User: The target is Excinuclease ABC subunit A, or possibly one domain of it: MIKSFSDKETRALFEGRRVRRFQAIEAQAARRLQFLDSATRIEDLMLRPSHRFEALSGKRKGQYSIRINDQWRLCFRFADGDAFDVEIVDYH

The starting binder is this nanobody: QVQLVESGGALVQPGGSLRLSCAASGFTSSIISMRWYRQAPGKEREWVAGIYIRNRLTSYEDSVEGRFTISRDDARNTVYLQMNSLKPEDTAVYYCAARVRVPGSAGVQYWGQGTQVTVSS

Backbone model:
């Protein structure tokens, strides 16, 4: 379950608000946020190959990502069945 | 008291239809979203569908998309799950959940007691 966000625009979208920066991806991003929020184990996030679950490195070491589309990803930390510091990131 | 009450679970034949209802009452904070989960015997609970209350944006698990429809009646604070083309694999206890806004956090989730759906010839 999602427990925290690292940016207020991602939180606003999760709360069902319109966010101009995410207008073009609103449905896809909301769908991915609900998928992340429904997970109870890290393995649940690996069930959809098209989501391209990935453990991140470098400055995001300790985080994971799942794909929203070719341009955007959800990044997050995951511990004890919960997701933290959830953020929509421009992959480009 | 915060309460979610599911109803509409029944025994139906394969290919049949069923509509589940979830009535929400006693909420003093804004509901962000309402969701349906299901749990088959011996399996983990899995997400099925969700609706955001403010913008009415809906989402579905892949295996039910095109067959199930989530909807909301604003006047009655009730959410429905219309289930069409039912399959034996849809047999489960169906749970309603509500995500409630808590300032400074991602919110708190409340659960209903569940309603049994059985798809069997």
């Amino acid at each position: 379950m999602i427990k925290s966000f690292s940016d207020k625009e991602t939180r606003a979208l999760f709360e069902g608000r319109r966010v101009r920066r995410f207008q073009a991806i609103e449905a896809q991003a909301a769908r991915r946020l609900q998928f992340l929020d429904s997970a109870t184990r890290i393995e649940d996030l690996m069930l959809r190959p098209s989501h391209r679950f990935e453990a991140l490195s470098g400055k995001r070491k300790g985080q994971y990502s799942i794909r929203i589309n070719d341009q955007w990803r959800l990044c997050f930390r995951f511990a004890d069945g919960d997701a933290f510091d959830v953020e929509i990131v421009d992959y480009h | 008291q915060v309460q979610l009450v599911e109803s509409g679970g029944a025994l139906v034949q394969p290919g049949g239809s069923l509509r589940l209802s979830c009535a929400a009452s006693g909420f003093t904070s804004s509901i962000i979203s309402m969701r349906w989960y299901r749990q088959a015997p011996g399996k983990e609970r899995e997400w099925v569908a969700g609706i955001y209350i403010r913008n009415r944006l809906t989402s579905y698990e892949d295996s039910v998309e095109g067959r199930f429809t989530i909807s909301r009646d604003d006047a009655r604070n009730t959410v429905y799950l219309q289930m069409n083309s039912l399959k034996p694999e849809d047999t489960a206890v169906y749970y309603c959940a509500a995500r409630v806004r808590v300032p400074g956090s991602a919110g708190v989730q409340y659960w209903g007691q569940g309603t049994q759906v059985t798809v069997s010839s």

Where do they meet?

Model: The nanobody covers a largely helical surface that includes target Phe14, Glu15, Ala30, Gln34 and Asp37, along with the target's N-terminal loop. All three CDR loops and part of the framework touch it. Numbering is sequential along each chain and follows no antibody scheme. Every structure and effect here is predicted, and none is measured.

User: Call the best design so far the template. In CDR3, Ala106 rests against target Ile2, Lys3 and Phe5. Is binding preserved in the Ala106Leu mutant?

Model: No, predicted binding is reduced. The mutant has no reliable pose, so its contacts are unknown. Leucine may be too bulky to fit against the target's N-terminal loop.

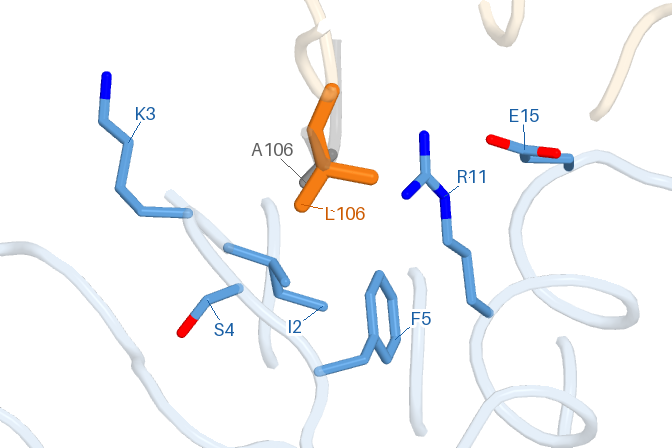
Ala106Leu, with the old side chain gray, the new one orange, and target residues including Ile2, Lys3 and Phe5 blue. In every panel, a dashed line is a polar contact in that particular model; the text follows the consensus of the predictions, so the two can differ.

User: Asn55 in CDR2 touches target Gly16 and hydrogen-bonds to its backbone. Is Asn55Ser an upgrade over the template?

Model: No, it's a predicted downgrade. Serine still touches Gly16 but lacks the hydrogen bond, and binder Ser59 loses its bond to target Gln34. Asparagine may better suit this loop's local geometry.

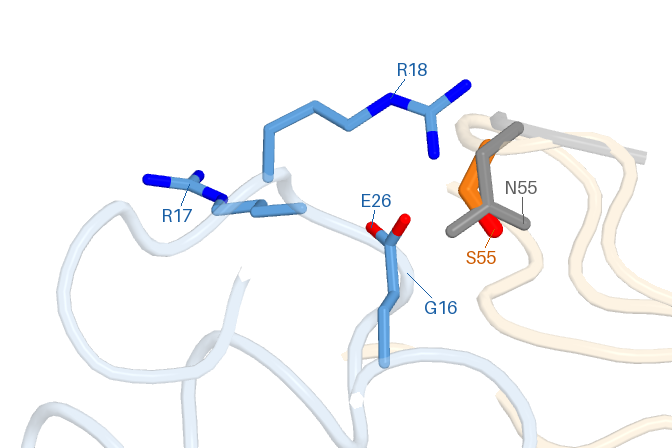
Asn55Ser beside target Gly16, Arg17 and Glu26.

User: Ser33 in CDR1 has no lasting contact with the target. Does the Ser33Ile mutant bind more tightly than the template?

Model: Yes, it's predicted to bind more tightly, and it becomes the template. Isoleucine packs against target Phe14, plausibly giving that ring a better nonpolar partner. Nearby, binder Tyr52 trades contacts with target Phe14 and Gly16 for a hydrogen bond to the Ala30 backbone, and binder Asn55 loses its bond to Gly16.

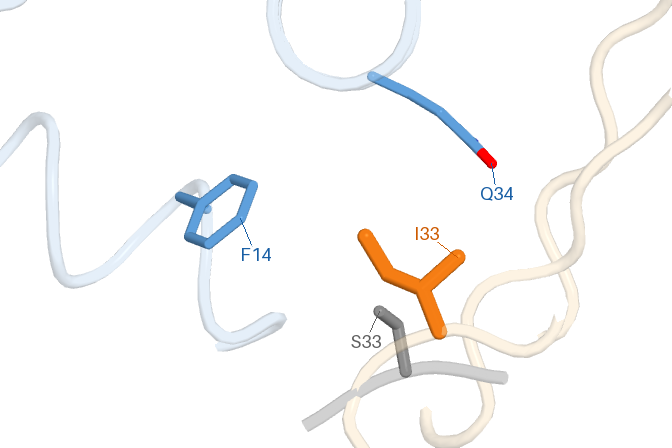
Ser33Ile beside target Phe14 and Gln34.

User: Arg35 in CDR1 forms a salt bridge with target Asp37. Does binding survive Arg35Asp?

Model: No, predicted binding falls sharply, and no dependable pose emerges. The change would put a negative charge beside Asp37, so repulsion is a likely cause.

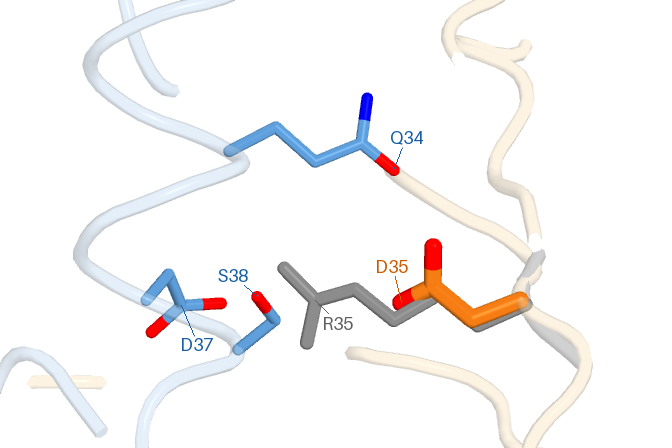
Arg35Asp laid onto the template's pose, with target Gln34, Asp37 and Ser38.

User: Arg99 in CDR3 touches target Met1 and Phe14, hydrogen-bonds to the Ile2 backbone and forms a salt bridge with Asp37. Is Arg99Trp an upgrade?

Model: No, it's a large predicted downgrade, with no trustworthy pose. Tryptophan cannot form the salt bridge, and its rigid rings probably fit poorly where a flexible arginine lies.

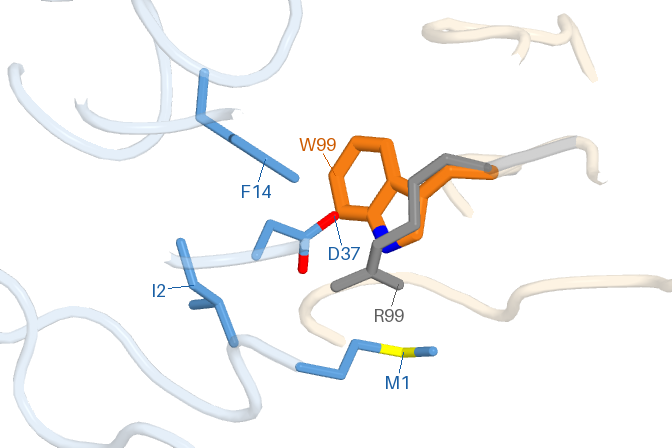
Arg99Trp laid onto the template's pose, with target Met1, Ile2, Phe14 and Asp37.

User: Does Arg99Tyr, replacing the same partner of target Asp37, bind more tightly than the template?

Model: No, computed binding is far weaker, and the pose is again uncertain. A smaller ring with a hydroxyl group apparently cannot replace arginine's charge and reach.

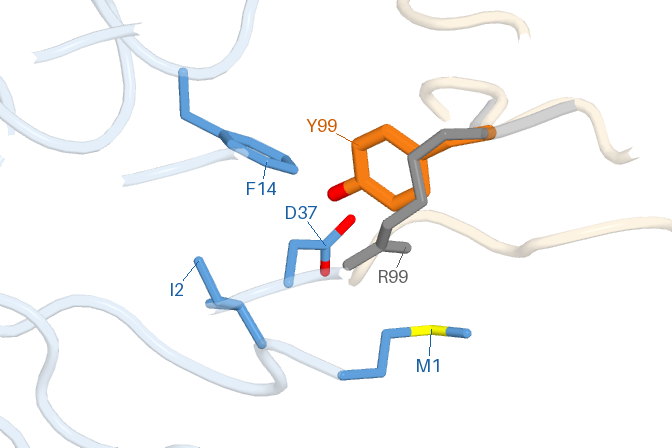
Arg99Tyr laid onto the template's pose, with target Met1, Ile2, Phe14 and Asp37.

User: That arginine also has nonpolar neighbours in target Met1 and Phe14. Is binding preserved with Arg99Ile?

Model: No, it's predicted to be greatly reduced, and the mutant cannot be placed reliably. Nonpolar character alone seems insufficient here.

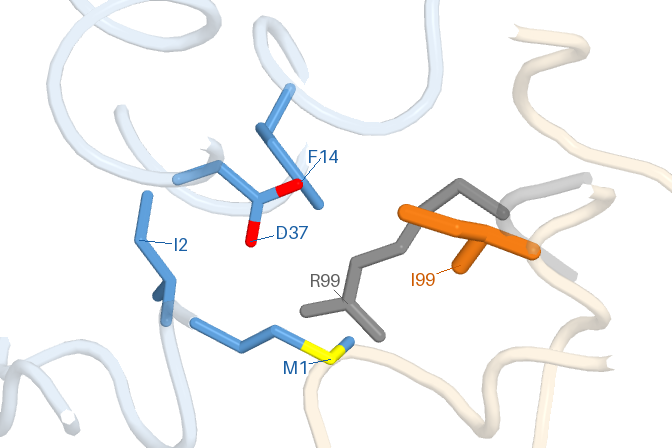
Arg99Ile with target Met1, Ile2, Phe14 and Asp37.

User: Leu57 in CDR2 lies against target Ala27. Is Leu57Lys an upgrade over the template?

Model: No, it's a steep predicted downgrade. Lysine touches target Glu26 instead, without forming a salt bridge, and binder Tyr52 loses its hydrogen bond to target Ala30. A nearby opposite charge apparently doesn't repay the lost nonpolar contact.

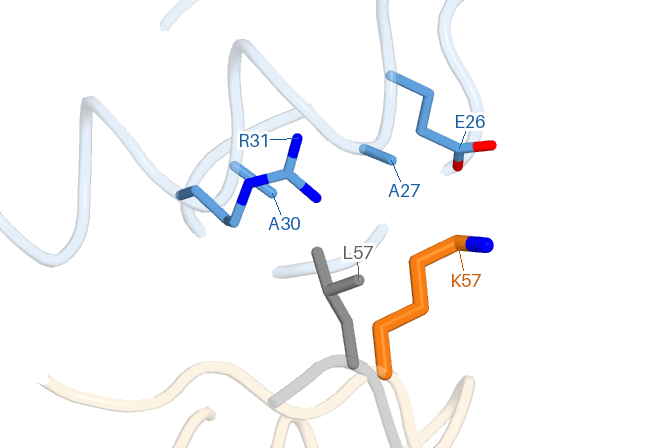
Leu57Lys beside target Glu26, Ala27 and Ala30.

User: Tyr52 in CDR2 touches target Ala30 and Gln34 and hydrogen-bonds to the Ala30 backbone. Does Tyr52Trp tighten binding?

Model: Yes, modelled binding is tighter, and the change joins Ser33Ile in the template. Tryptophan still touches both residues but hydrogen-bonds to the backbone of target Phe14. Binder Arg54 gains contacts with target Gly16 and Arg17, while binder Arg35 replaces Ser59 in bonding to target Gln34. The larger ring may span this surface better.

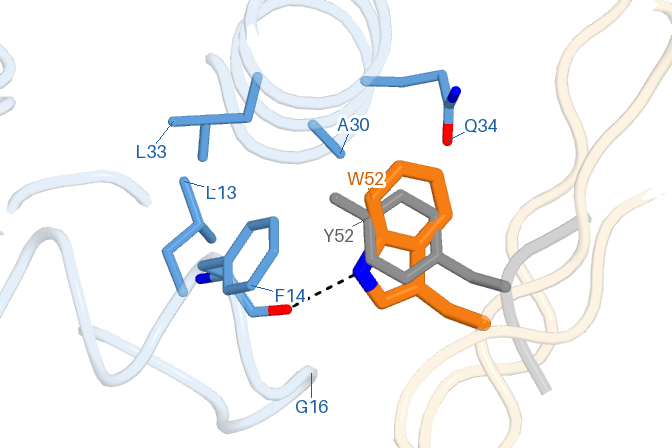
Tyr52Trp among target Phe14, Gly16, Ala30 and Gln34.

User: In this template, binder Arg99 still contacts target Met1, Ile2, Phe14 and Asp37. Is binding preserved if Arg99Ile is made here?

Model: No, predicted binding drops sharply again. Isoleucine only grazes Met1, the salt bridge and hydrogen bond disappear, and binder Arg101 no longer packs against target Glu15. This suggests the position needs length and positive charge.

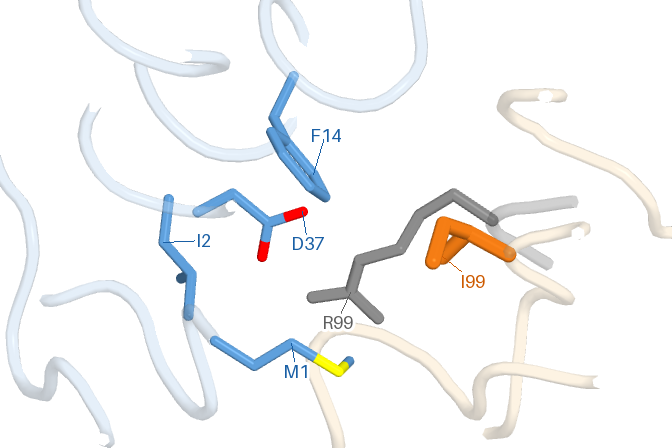
Arg99Ile in the Trp52 template, with target Met1, Ile2, Phe14 and Asp37.

User: Binder Asn55 now only brushes target Gly16 and Glu26. Is Asn55Pro an upgrade?

Model: No, it's a major computed downgrade. Proline packs against target Glu26 and Ala30, and binder Trp52 gains contacts too. However, target Gln34 loses its hydrogen bond with binder Arg35 and its contact with binder Trp47, while binder Arg54 leaves target Gly16 and sits near the like-charged target Arg18. Proline's constrained backbone may distort the loop, outweighing the added packing.

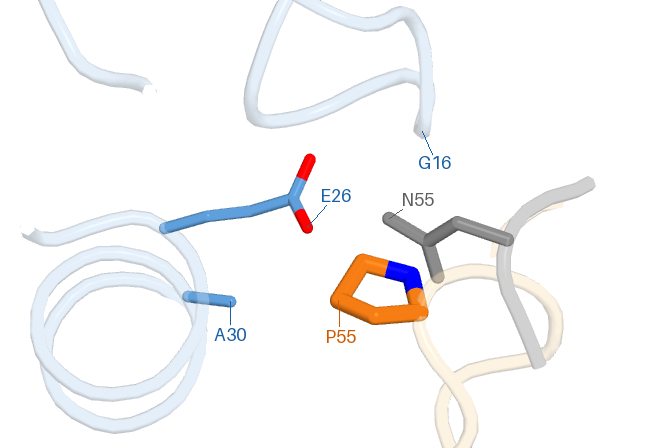
Asn55Pro beside target Gly16, Glu26 and Ala30.

User: Ile32 in CDR1 leans on target Glu15. Does the Ile32Arg mutant bind more tightly than the template?

Model: No, binding is expected to be far weaker. Without a reliable pose, contacts can't explain why. Arginine might pair with Glu15 in principle, but binder Arg101 already does so in the starting design, so positive charges may crowd together.

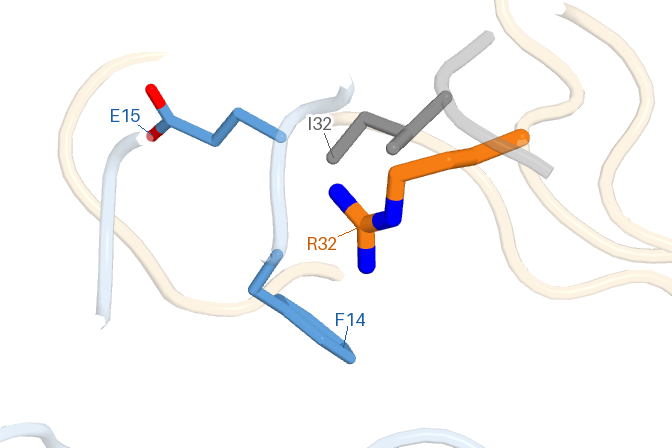
Ile32Arg with target Phe14 and Glu15.

User: Binder Leu57 still rests on target Ala27. Does binding hold up with Leu57Asp?

Model: No, it's greatly reduced in the prediction. Aspartate scarcely reaches target Ala27 and Ala30. Since both charges fare badly here, the position probably needs nonpolar packing.

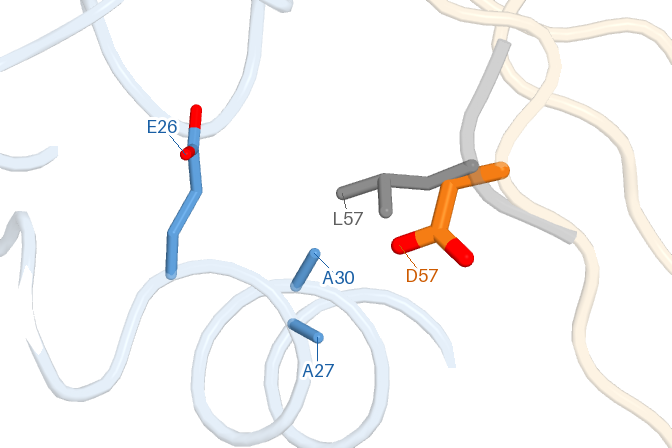
Leu57Asp beside target Glu26, Ala27 and Ala30.

User: Binder Arg35 now touches target Gln34 and Asp37, with a hydrogen bond to the first and a salt bridge to the second. Is Arg35Phe an upgrade?

Model: Yes, it's a predicted upgrade and enters the template. Phenylalanine packs against Gln34 and gives up both polar interactions. Hydrogen bonds from binder Arg99 to target Ile2 and from binder Ser105 to target Arg11 also go, so the contacts don't explain the gain. Perhaps a neutral ring costs less to bury than arginine or aspartate, while Arg99 still pairs with Asp37.

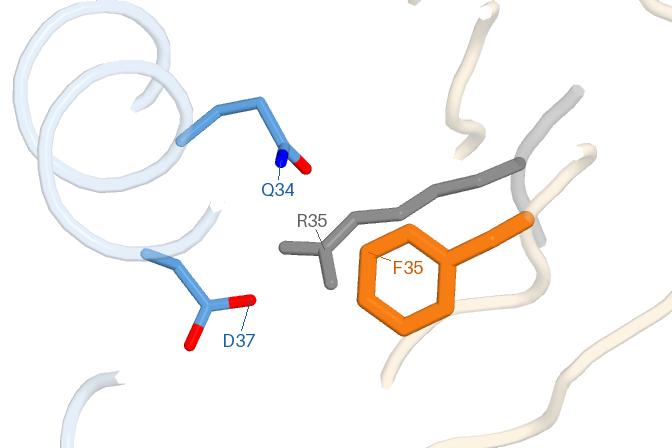
Arg35Phe beside target Gln34 and Asp37.

User: Ser105 in CDR3 makes only glancing contact with target Arg11 and Glu15. Does Ser105Trp bind more tightly than the template?

Model: No, predicted binding is weaker. The new residue's backbone hydrogen-bonds to Arg11, and binder Ala106 gains a backbone bond with target Lys3. These gains leave the decline unexplained, though the bulky ring finds no steady packing partner.

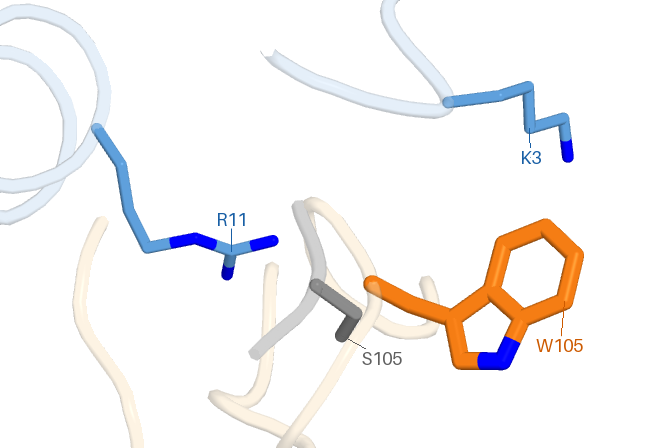
Ser105Trp beside target Lys3 and Arg11.

User: Binder Trp52 touches target Ala30 and Gln34 and hydrogen-bonds to the Phe14 backbone. Is binding preserved in the Trp52His mutant?

Model: No, modelled binding is much reduced. Histidine holds no stable contact, the pose shifts, and binder Arg54 and Arg101 lose their packing against target Gly16 and Glu15, respectively. A large ring here seems to anchor the nanobody.

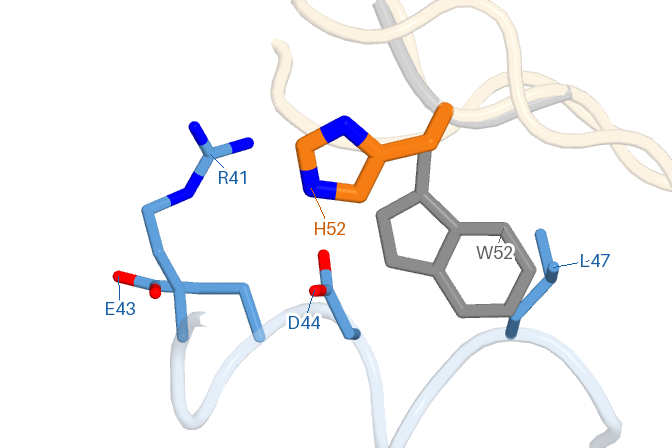
Trp52His with the old binder laid onto the new pose, showing target Arg41, Glu43, Asp44 and Leu47.

User: Which design comes out best overall?

Model: The one carrying Ser33Ile, Tyr52Trp and Arg35Phe: QVQLVESGGALVQPGGSLRLSCAASGFTSSIIIMFWYRQAPGKEREWVAGIWIRNRLTSYEDSVEGRFTISRDDARNTVYLQMNSLKPEDTAVYYCAARVRVPGSAGVQYWGQGTQVTVSS

It is predicted to bind far better than the starting nanobody, and its interface is modelled with confidence.

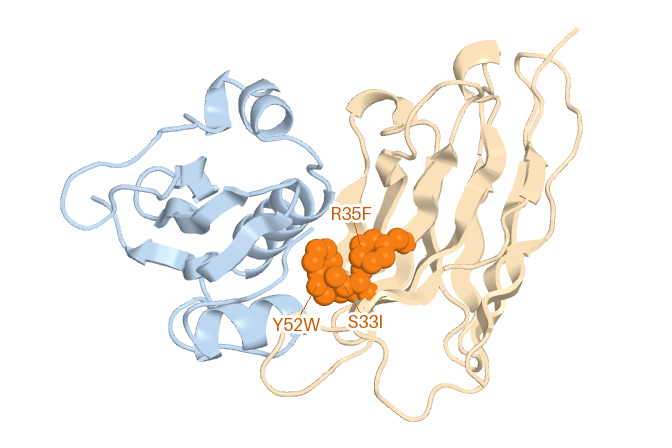
The final complex, with the target pale blue, the binder pale orange, and the side chains changed by Ser33Ile, Arg35Phe and Tyr52Trp as orange spheres.

User: What does this target want from a binder?

Model: The predictions favor nonpolar and aromatic side chains against the target's helices: binder Ile33 on target Phe14, Phe35 on Gln34, Leu57 on Ala27, and Trp52 across Ala30 and Gln34. At binder position 52, tryptophan is preferred to tyrosine, and strongly to histidine. They also favor arginine at 99, which reaches target Met1 and Phe14 while pairing with Asp37, and they support keeping binder Ile32, Asn55, Ser105 and Ala106.

On the binder, they argue against aromatic or branched nonpolar residues at 99, either charge at 57, aspartate at 35, arginine at 32, serine or proline at 55, and added bulk at 105 or 106. Extra contacts alone don't ensure better predicted binding, and each salt bridge needs its own test: of the two arginines that start out paired with target Asp37, the predictions favor keeping only Arg99.